The target is a DUF433 domain-containing protein from Cyanophyceae: MNAKLVESLVQAIESLPPEDYALFQEQLATRSVQKTPGVCGGHARIRSTRIPIWTLISLQHQGADDNELLHNFPGLTPSDLTVARAYYASHAEEIDSAIADIHDSEVPGEEEKTSQILTITQN

The starting antibody Fv, numbered sequentially along each chain: VH: QVQLVQSGAEVKKPGASVKVSCETSGYTIENSGISWVRQAPGHGLEWMGWILFEYGYKNYAQKLQGRVTMTTDTSTSTAYMELRSLRSDDTAVYYCARAEFVTGLLYYWGQGTLVTVSS VL: DIQMTQSPSSVSASVGDRVTITCRASQGISNKLAWFQHKPGKAPKLLIYAASKLFSGVPSRFSGSGSGTDFTLTISSLQPEDFATYYCQQTYSRSLTFGQGTRLEIK

Folding the sequences together gives this model.
């Protein structure tokens, strides 16, 4: 823990003009969740990590508590889990769709179903 | 074609350790998990634990906590299960199986590895 | 851990018979149940998932039903290749526990 660095940052933030402080807060919020084409399939992810929000939510649905998640994802913080839950609360359809898409692509026989559909369509 | 190929049979003495490998091929390993399941002679299937390839996320059967370590090597698409402080009742066939990430469903299995623990 | 209890422990039956095997979970698991067939010297094979959905390539004589805590596997007309041990497995939690198994033997 670097208390002198933290105090310096707080003093810098407190000295911002009102417009710059508002910009700082906005930029901090938009960095908490990112969507980047080609990263994690474009899905919402925690900060600049490779940890999708859908991954965290899926594990929570399967019974993982916060301690289990923090233990298994080095660098993940309690704040990240709060962000993930808040994002899910306001974007449930997006996250549920991502979970369903992963499940559908891994369900046994999905390749067979696609082949059967094409055969039927050609008739 | 999805394949899981396990390391060969092993004979161990009580108190030793064994490390079984499971090399996977024919699918993308991102967000992919491997479960380990064993069957002792005359007994049913026993789930041992699960590991997610990309993150090393793992969960062990409570009975085996402290004796089992599961790891992965993404560069070789290989999962490992190490069981320590072996006892005679650890004699079993050990299977790896691809676990569907969302449900844990086990639809692709390795061929099994016999581990015999005897004096 | 969620405990899975199968009954019966073994069944003697003849080719052509209808066989029913049951599985009970120690808590509600919705439809998160799979059935496996296991023959000596071979890896287990998935038959049924989500309580009632037939895995690709599994004969239609196999069917599953149930939800919550009580589940059933039915083989409508036994074939010689169906003599094996059958296991249920809950897929509700990540501690994927199996039932103790049901041995299906030739009468």
């Amino acid at each position: 823990m670097n208390a002198k660095l933290v105090e310096s940052l707080v003093q810098a933030i407190e000295s911002l003009p009102p417009e710059d402080y508002a910009l700082f807060q906005e930029q901090l919020a938009t960095r908490s969740v990112q969507k980047t084409p080609g990263v994690c399939g474009g899905h919402a992810r925690i900060r600049s990590t490779r940890i999708p929000i859908w991954t965290l939510i899926s594990l929570q649905h399967q019974g993982a508590d916060d301690n289990e998640l923090l233990h298994n994802f080095p660098g993940l913080t309690p704040s990240d889990l709060t962000v993930a839950r808040a994002y899910y609360a306001s974007h449930a359809e997006e996250i549920d769709s991502a979970i369903a898409d992963i499940h559908d692509s891994e369900v046994p026989g999905e390749e067979e179903k696609t082949s059967q559909i094409l055969t039927i369509t050609q008739n | 074609q999805v394949q899981l190929v396990q390391s060969g049979a092993e004979v161990k003495k009580p108190g030793a350790s064994v490390k079984v490998s499971c090399e996977t091929s024919g699918y993308t390993i991102e967000n992919s998990g491997i479960s380990w399941v064993r069957q002792a002679p005359g007994h049913g299937l026993e789930w041992m634990g699960w590991i997610l390839f990309e993150y090393g996320y793992k969960n062990y059967a409570q009975k085996l906590q402290g004796r089992v370590t599961m790891t992965t090597d993404t560069s070789t698409s290989t999962a490992y299960m190490e069981l320590r402080s072996l006892r005679s009742d650890d004699t079993a066939v050990y299977y790896c199986a691809r676990a569907e990430f969302v449900t844990g469903l086990l639809y692709y299995w390795g061929q099994g590895t016999l581990v015999t623990v005897s004096s | 851990d969620i405990q899975m209890t199968q009954s019966p422990s073994s069944v003697s039956a003849s080719v052509g018979d209808r066989v029913t095997i049951t599985c009970r979970a120690s808590q509600g698991i919705s439809n998160k149940l799979a059935w496996f067939q296991h023959k000596p010297g071979k890896a287990p094979k998935l038959l049924i998932y989500a309580a009632s959905k037939l895995f690709s390539g599994v004969p239609s004589r196999f069917s599953g039903s149930g939800s919550g805590t009580d589940f059933t596997l039915t083989i409508s007309s036994l074939q010689p290749e169906d003599f094996a041990t059958y296991y249920c497995q809950q897929t509700y939690s990540r501690s994927l526990t199996f039932g103790q198994g049901t041995r299906l033997e030739i009468k």

All structures and binding changes here are computed predictions, not measurements.

The first candidate is heavy Y57→M, in CDR-H2. The tyrosine packs against target L59, E68, L69, N72 and F73 and hydrogen-bonds to E68. Predicted binding is much weaker than for the starting design, the initial reference. No reliable pose emerges, plausibly because methionine offers neither a flat ring nor a hydroxyl.

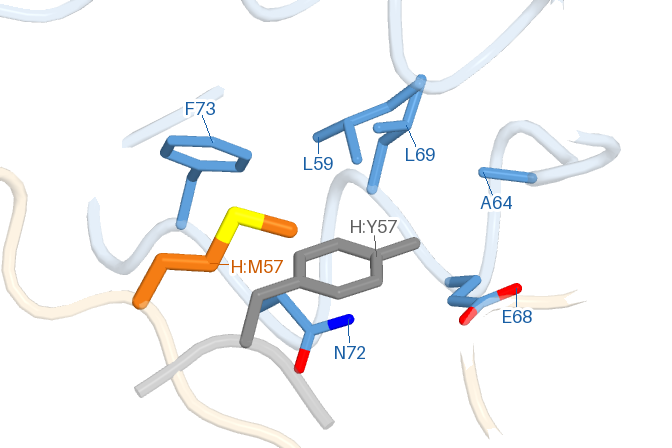
Heavy Y57→M near target L59, E68 and F73, with the old side chain gray, the new one orange and the target blue. Here and below, any dashes link polar atoms that lie close in one sampled model; the text counts only contacts that most of the models share.

Next come heavy G56→Y/V102→T/Y107→P and light S56→D. Heavy V102 rests on target I99, I102 and H103, and heavy Y107 on target E106 and P108; the other two contribute little contact. The candidate underperforms in silico. Its placement is uncertain, though a more polar residue at heavy 102 may suit that largely nonpolar patch poorly.

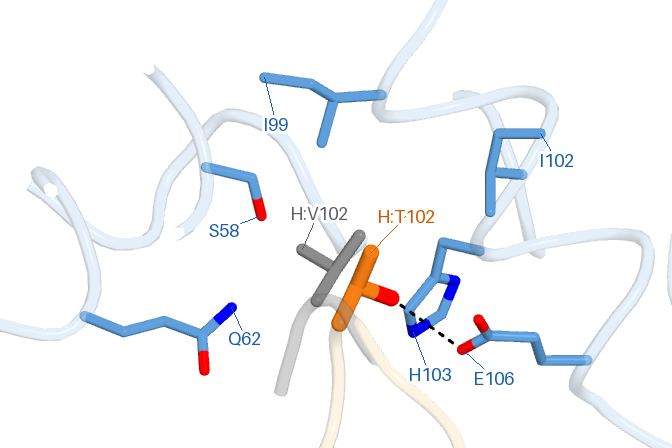
Heavy V102→T beside target I99, I102 and H103.

Heavy Y55→P/Y57→N is paired with light F55→W/S56→R. Heavy Y55 hydrogen-bonds to the target R50 backbone and shares target F73 with heavy Y57; light F55 touches target P108. These mutations are predicted to destabilize the complex greatly. The pose is unresolved, and losing both CDR-H2 rings is one likely cause.

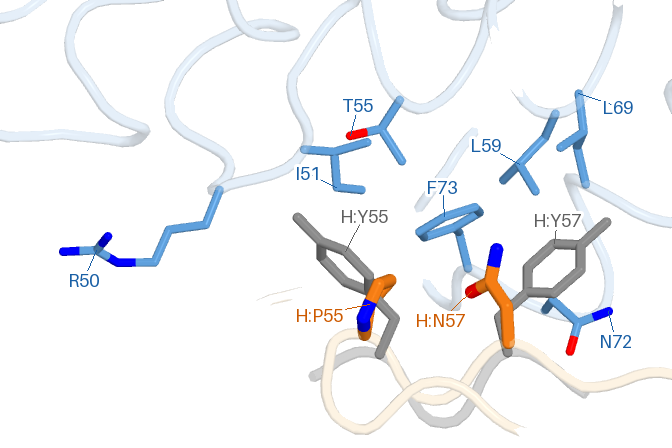
Heavy Y57→N/Y55→P, overlaid on the reference pose, near target R50, L59 and F73.

Heavy K58→I/E100→I/Y107→R comes with light Y49→F. Heavy K58 makes a backbone hydrogen bond to target N72, heavy E100 and Y107 both contact target E106, and light Y49 grazes target V107. Predicted binding is weaker. With no dependable pose, the cause cannot be assigned.

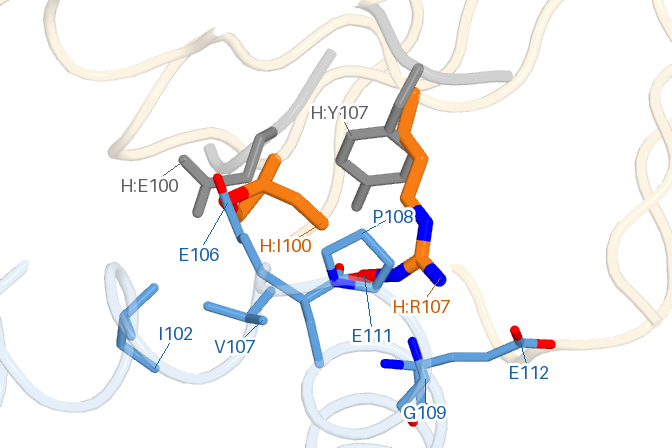
Heavy Y107→R/E100→I near target E106, V107 and P108.

Another candidate combines heavy Y55→F/Y57→N/V102→T with light R94→S, altering the two tyrosines on target F73, the valine on target I99 and an arginine against target Q62. It underperforms badly in silico. The model cannot place it firmly; the loss of heavy Y57 is again a suspect.

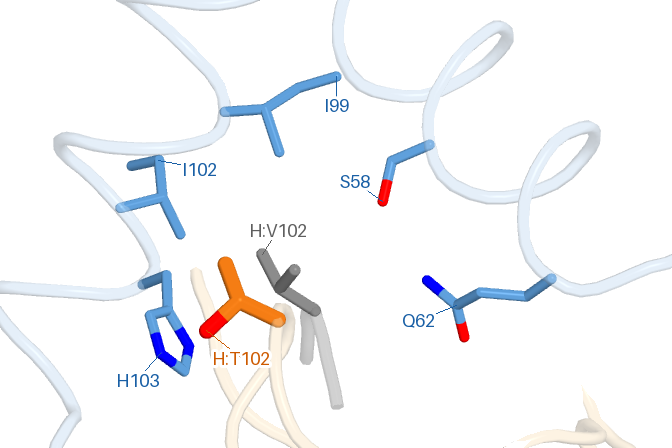
Heavy V102→T, overlaid on the reference pose, near target I99, I102 and H103.

Heavy Y55→F alone removes the hydroxyl from the ring that contacts target R50 and F73. Predicted binding is about unchanged, and the reference stays. Phenylalanine loses the hydrogen bond but packs against target P52, T55 and F73, suggesting that the ring matters more than its hydroxyl.

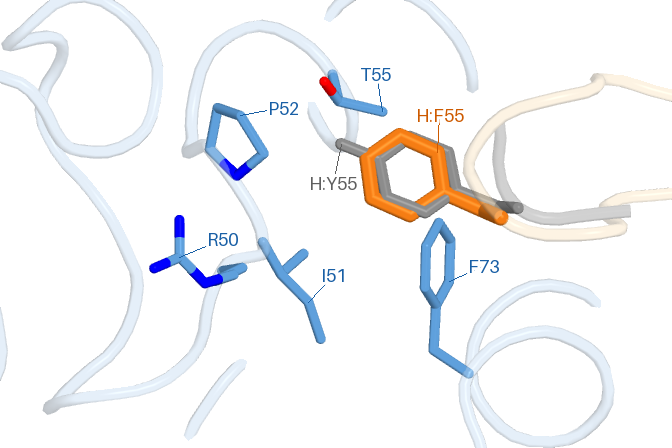
Heavy Y55→F among target R50, P52, T55 and F73.

Heavy A99→F/Y107→Q is tried with light Y49→E/S93→K. Heavy Y107 hydrogen-bonds to the target E106 backbone, while the others only brush target E106, V107 and Q62, respectively. The set is predicted to destabilize the complex severely. No trustworthy pose shows whether added bulk, new charges or lost rings are responsible.

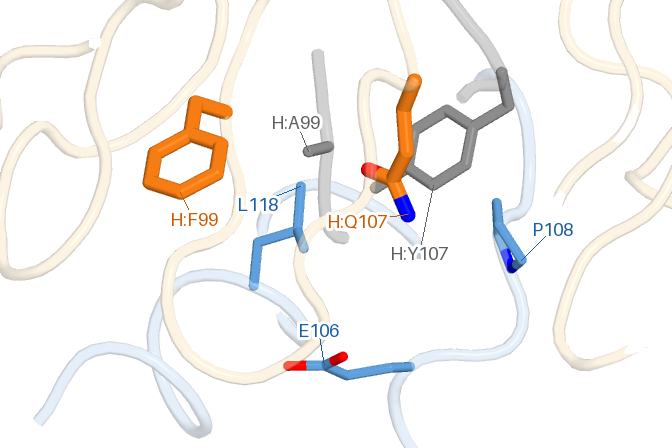
Heavy Y107→Q/A99→F near target E106 and P108.

In heavy N59→G/E100→I/F101→K with light R94→L, the most extensively packed residue is heavy F101, which lies on target W54, T55 and L59. The others touch target E68, H103/E106 and Q62, respectively. Predicted binding is far weaker. The geometry is uncertain, but lysine would put a charge on a mostly hydrophobic surface.

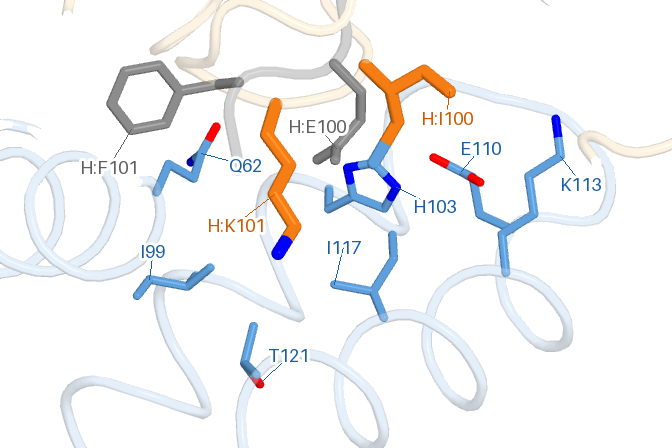
Heavy F101→K/E100→I with target Q62, I99 and H103.

Heavy G104→R replaces a CDR-H3 glycine that has no steady target contact. The candidate outperforms the reference by a wide margin in silico and becomes the new reference. Arginine itself only skims target Q62 and E106, but the pose shifts. Heavy V102 and T103 gain hydrogen bonds to target E106, while heavy E100 leaves target H103 and heavy V102 loses its bond to target Q62. The gain may come from a reseated loop and positive charge near E106.

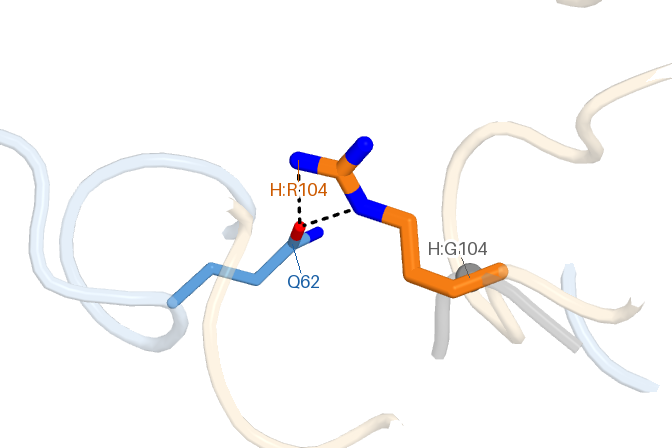
Heavy G104→R beside target Q62.

Heavy Y107→W enlarges the ring that touches target P108 and hydrogen-bonds to the target E106 backbone. Predicted binding is weaker. Tryptophan covers target E106, V107 and P108 but loses that bond, and heavy V102 loses its own bond to E106. The extra bulk may unsettle the loop.

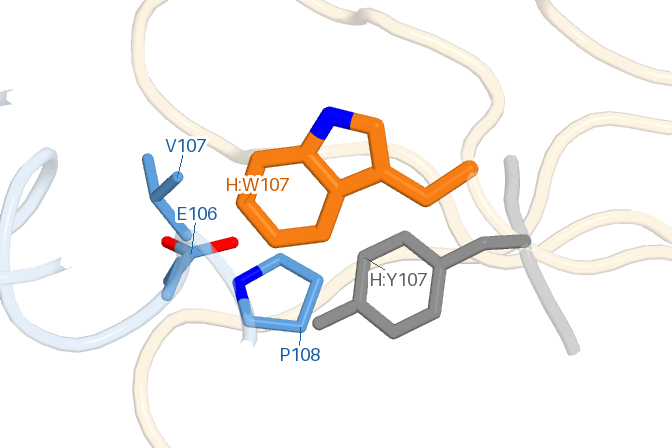
Heavy Y107→W against target E106, V107 and P108.

Heavy Y57→W changes the tyrosine on target L59, E68, N72 and F73. This mutation is predicted to destabilize the complex strongly. Tryptophan additionally reaches target A64 and L69, yet the hydrogen bond to E68 disappears and heavy W50 loses target L59. The site appears to need tyrosine's particular shape and hydroxyl.

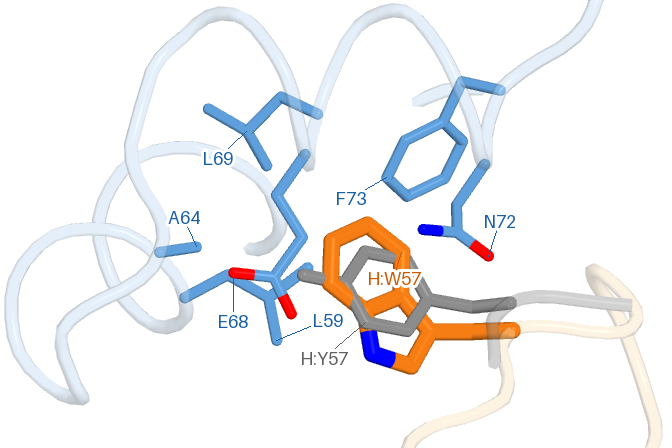
Heavy Y57→W among target L59, A64, E68, L69 and F73.

Heavy E100→G/V102→I/L106→I is combined with light T91→Y. Heavy E100 sits near the like-charged target E106, heavy V102 lies on target I99, I102 and H103, and the other two make no steady contact. Predicted binding is stronger, so this becomes the reference, retaining heavy R104. Isoleucine 102 adds packing on target E106 and heavy N59 gains a hydrogen bond to target E68, although heavy Y107 loses its bond to E106. Relieved repulsion and fuller packing are plausible reasons, but no mutation is isolated.

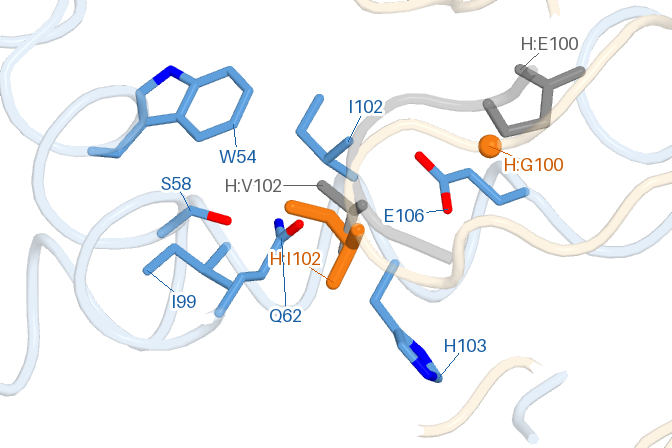
Heavy V102→I/E100→G near target I99, I102, H103 and E106.

Heavy T28→S alters a CDR-H1 residue with no lasting target contact. The candidate performs about the same in silico and is not kept. Serine stays clear of the target too, which probably explains the tie.

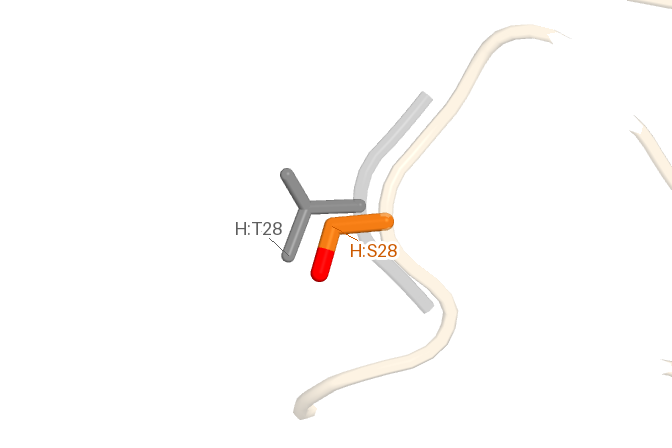
Heavy T28→S, with no target residue close enough to draw.

Heavy Y57→N/R98→E/F101→R/L105→Q replaces both rings on target L59, a noncontacting arginine and a leucine on target P108. Predicted binding is dramatically weaker. No convincing pose forms, consistent with polar side chains displacing hydrophobic packing at several sites.

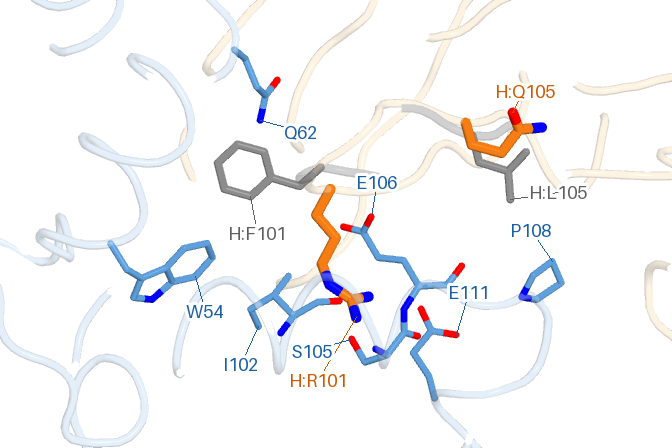
Heavy F101→R/L105→Q, overlaid on the reference pose, near target W54, E106 and P108.

Heavy I102→A/T103→A/L105→M comes with light Y49→R. Heavy I102 lies across target I99, I102, H103 and E106, heavy T103 hydrogen-bonds to E106, and the other two touch target P108. The candidate underperforms in silico. In a shifted pose, alanine 102 packs only on target H103, alanine 103 loses its hydrogen bonds, and both other positions release P108. Together these losses probably outweigh a few new contacts elsewhere.

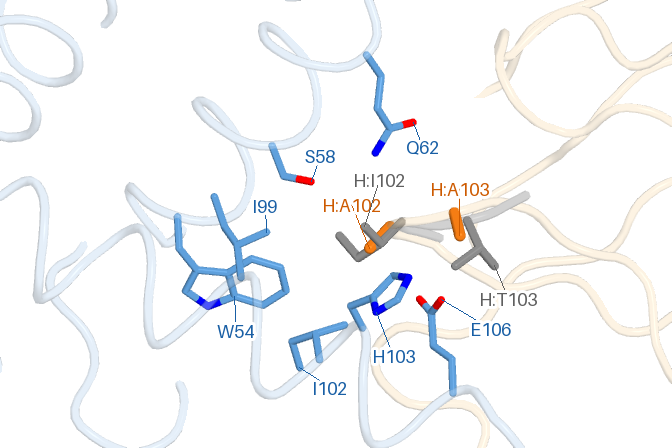
Heavy I102→A/T103→A near target I99, I102, H103 and E106.

Heavy Y55→N/Y57→S/G100→S/R104→L changes both tyrosines on target F73, the glycine beside target E106 and the arginine, which now hydrogen-bonds to target Q62. Substantial destabilization of the complex is predicted. The pose is indeterminate, but small polar residues seem unlikely to replace the two rings.

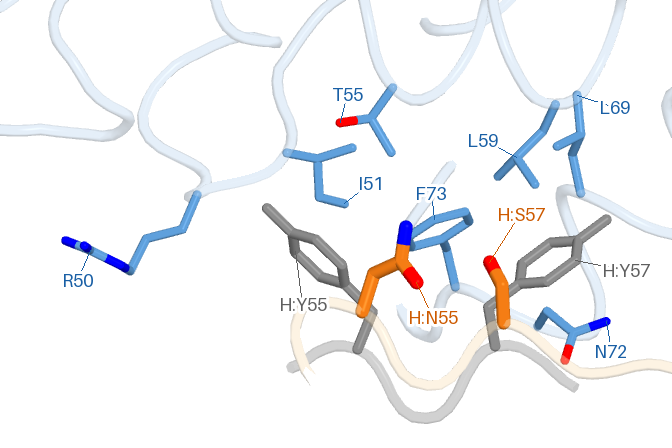
Heavy Y57→S/Y55→N, overlaid on the reference pose, near target R50, L59 and F73.

Heavy E30→T/Y55→D/G100→S is joined by light I29→V. Heavy Y55 packs against target R50, I51 and F73, heavy G100 grazes target E106, and the others lack steady contacts. Predicted binding is much weaker. The complex cannot be modelled with confidence; aspartate in place of the ring is a likely but unisolated cause.

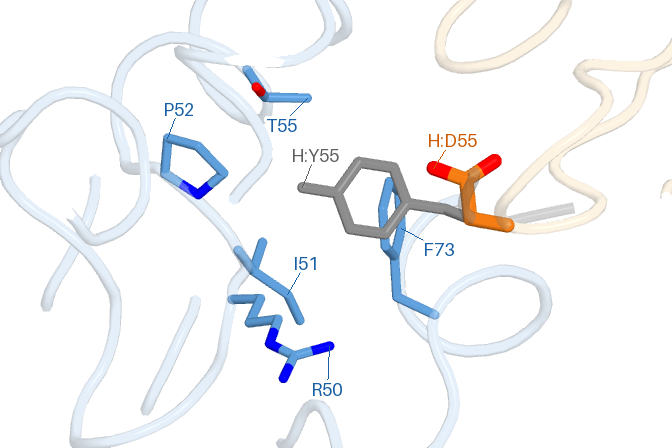
Heavy Y55→D near target R50, I51 and F73.

The best design carries heavy E100→G/V102→I/G104→R/L106→I and light T91→Y, and far outperforms the start in silico: VH: QVQLVQSGAEVKKPGASVKVSCETSGYTIENSGISWVRQAPGHGLEWMGWILFEYGYKNYAQKLQGRVTMTTDTSTSTAYMELRSLRSDDTAVYYCARAGFITRLIYYWGQGTLVTVSS VL: DIQMTQSPSSVSASVGDRVTITCRASQGISNKLAWFQHKPGKAPKLLIYAASKLFSGVPSRFSGSGSGTDFTLTISSLQPEDFATYYCQQYYSRSLTFGQGTRLEIK

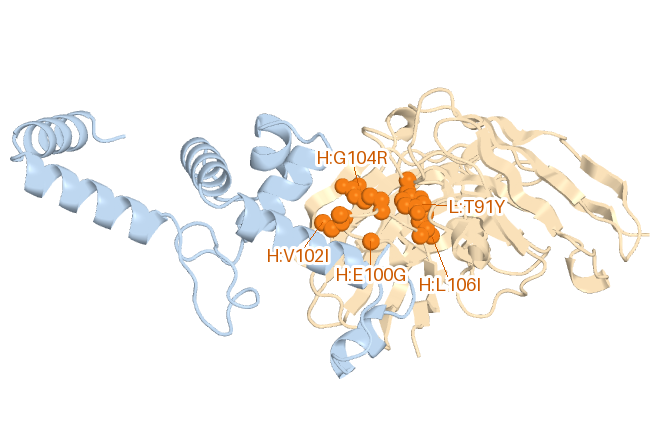
The final complex, with the target pale blue, the binder pale orange and the mutated side chains as orange spheres.

The predictions favor an aromatic core: tyrosine at heavy 57 against target L59, E68 and F73, tyrosine or phenylalanine at heavy 55, and the original phenylalanine at heavy 101 over target W54. On the target helix spanning I99 to E106, they favor a branched hydrophobic residue at heavy 102 and a hydrogen-bonding threonine at 103. Arginine at heavy 104, beside target Q62, gives the clearest predicted gain, and dropping the acid at heavy 100 may help. Heavy L105 and light Y49 and F55 cover target P108, while light R94 forms a salt bridge with target E68.

The predictions argue against methionine or tryptophan at heavy 57 and tryptophan at heavy 107. They also disfavor replacing the core rings with polar or charged residues, or trimming heavy 102 and 103, though that evidence comes only from combined mutations.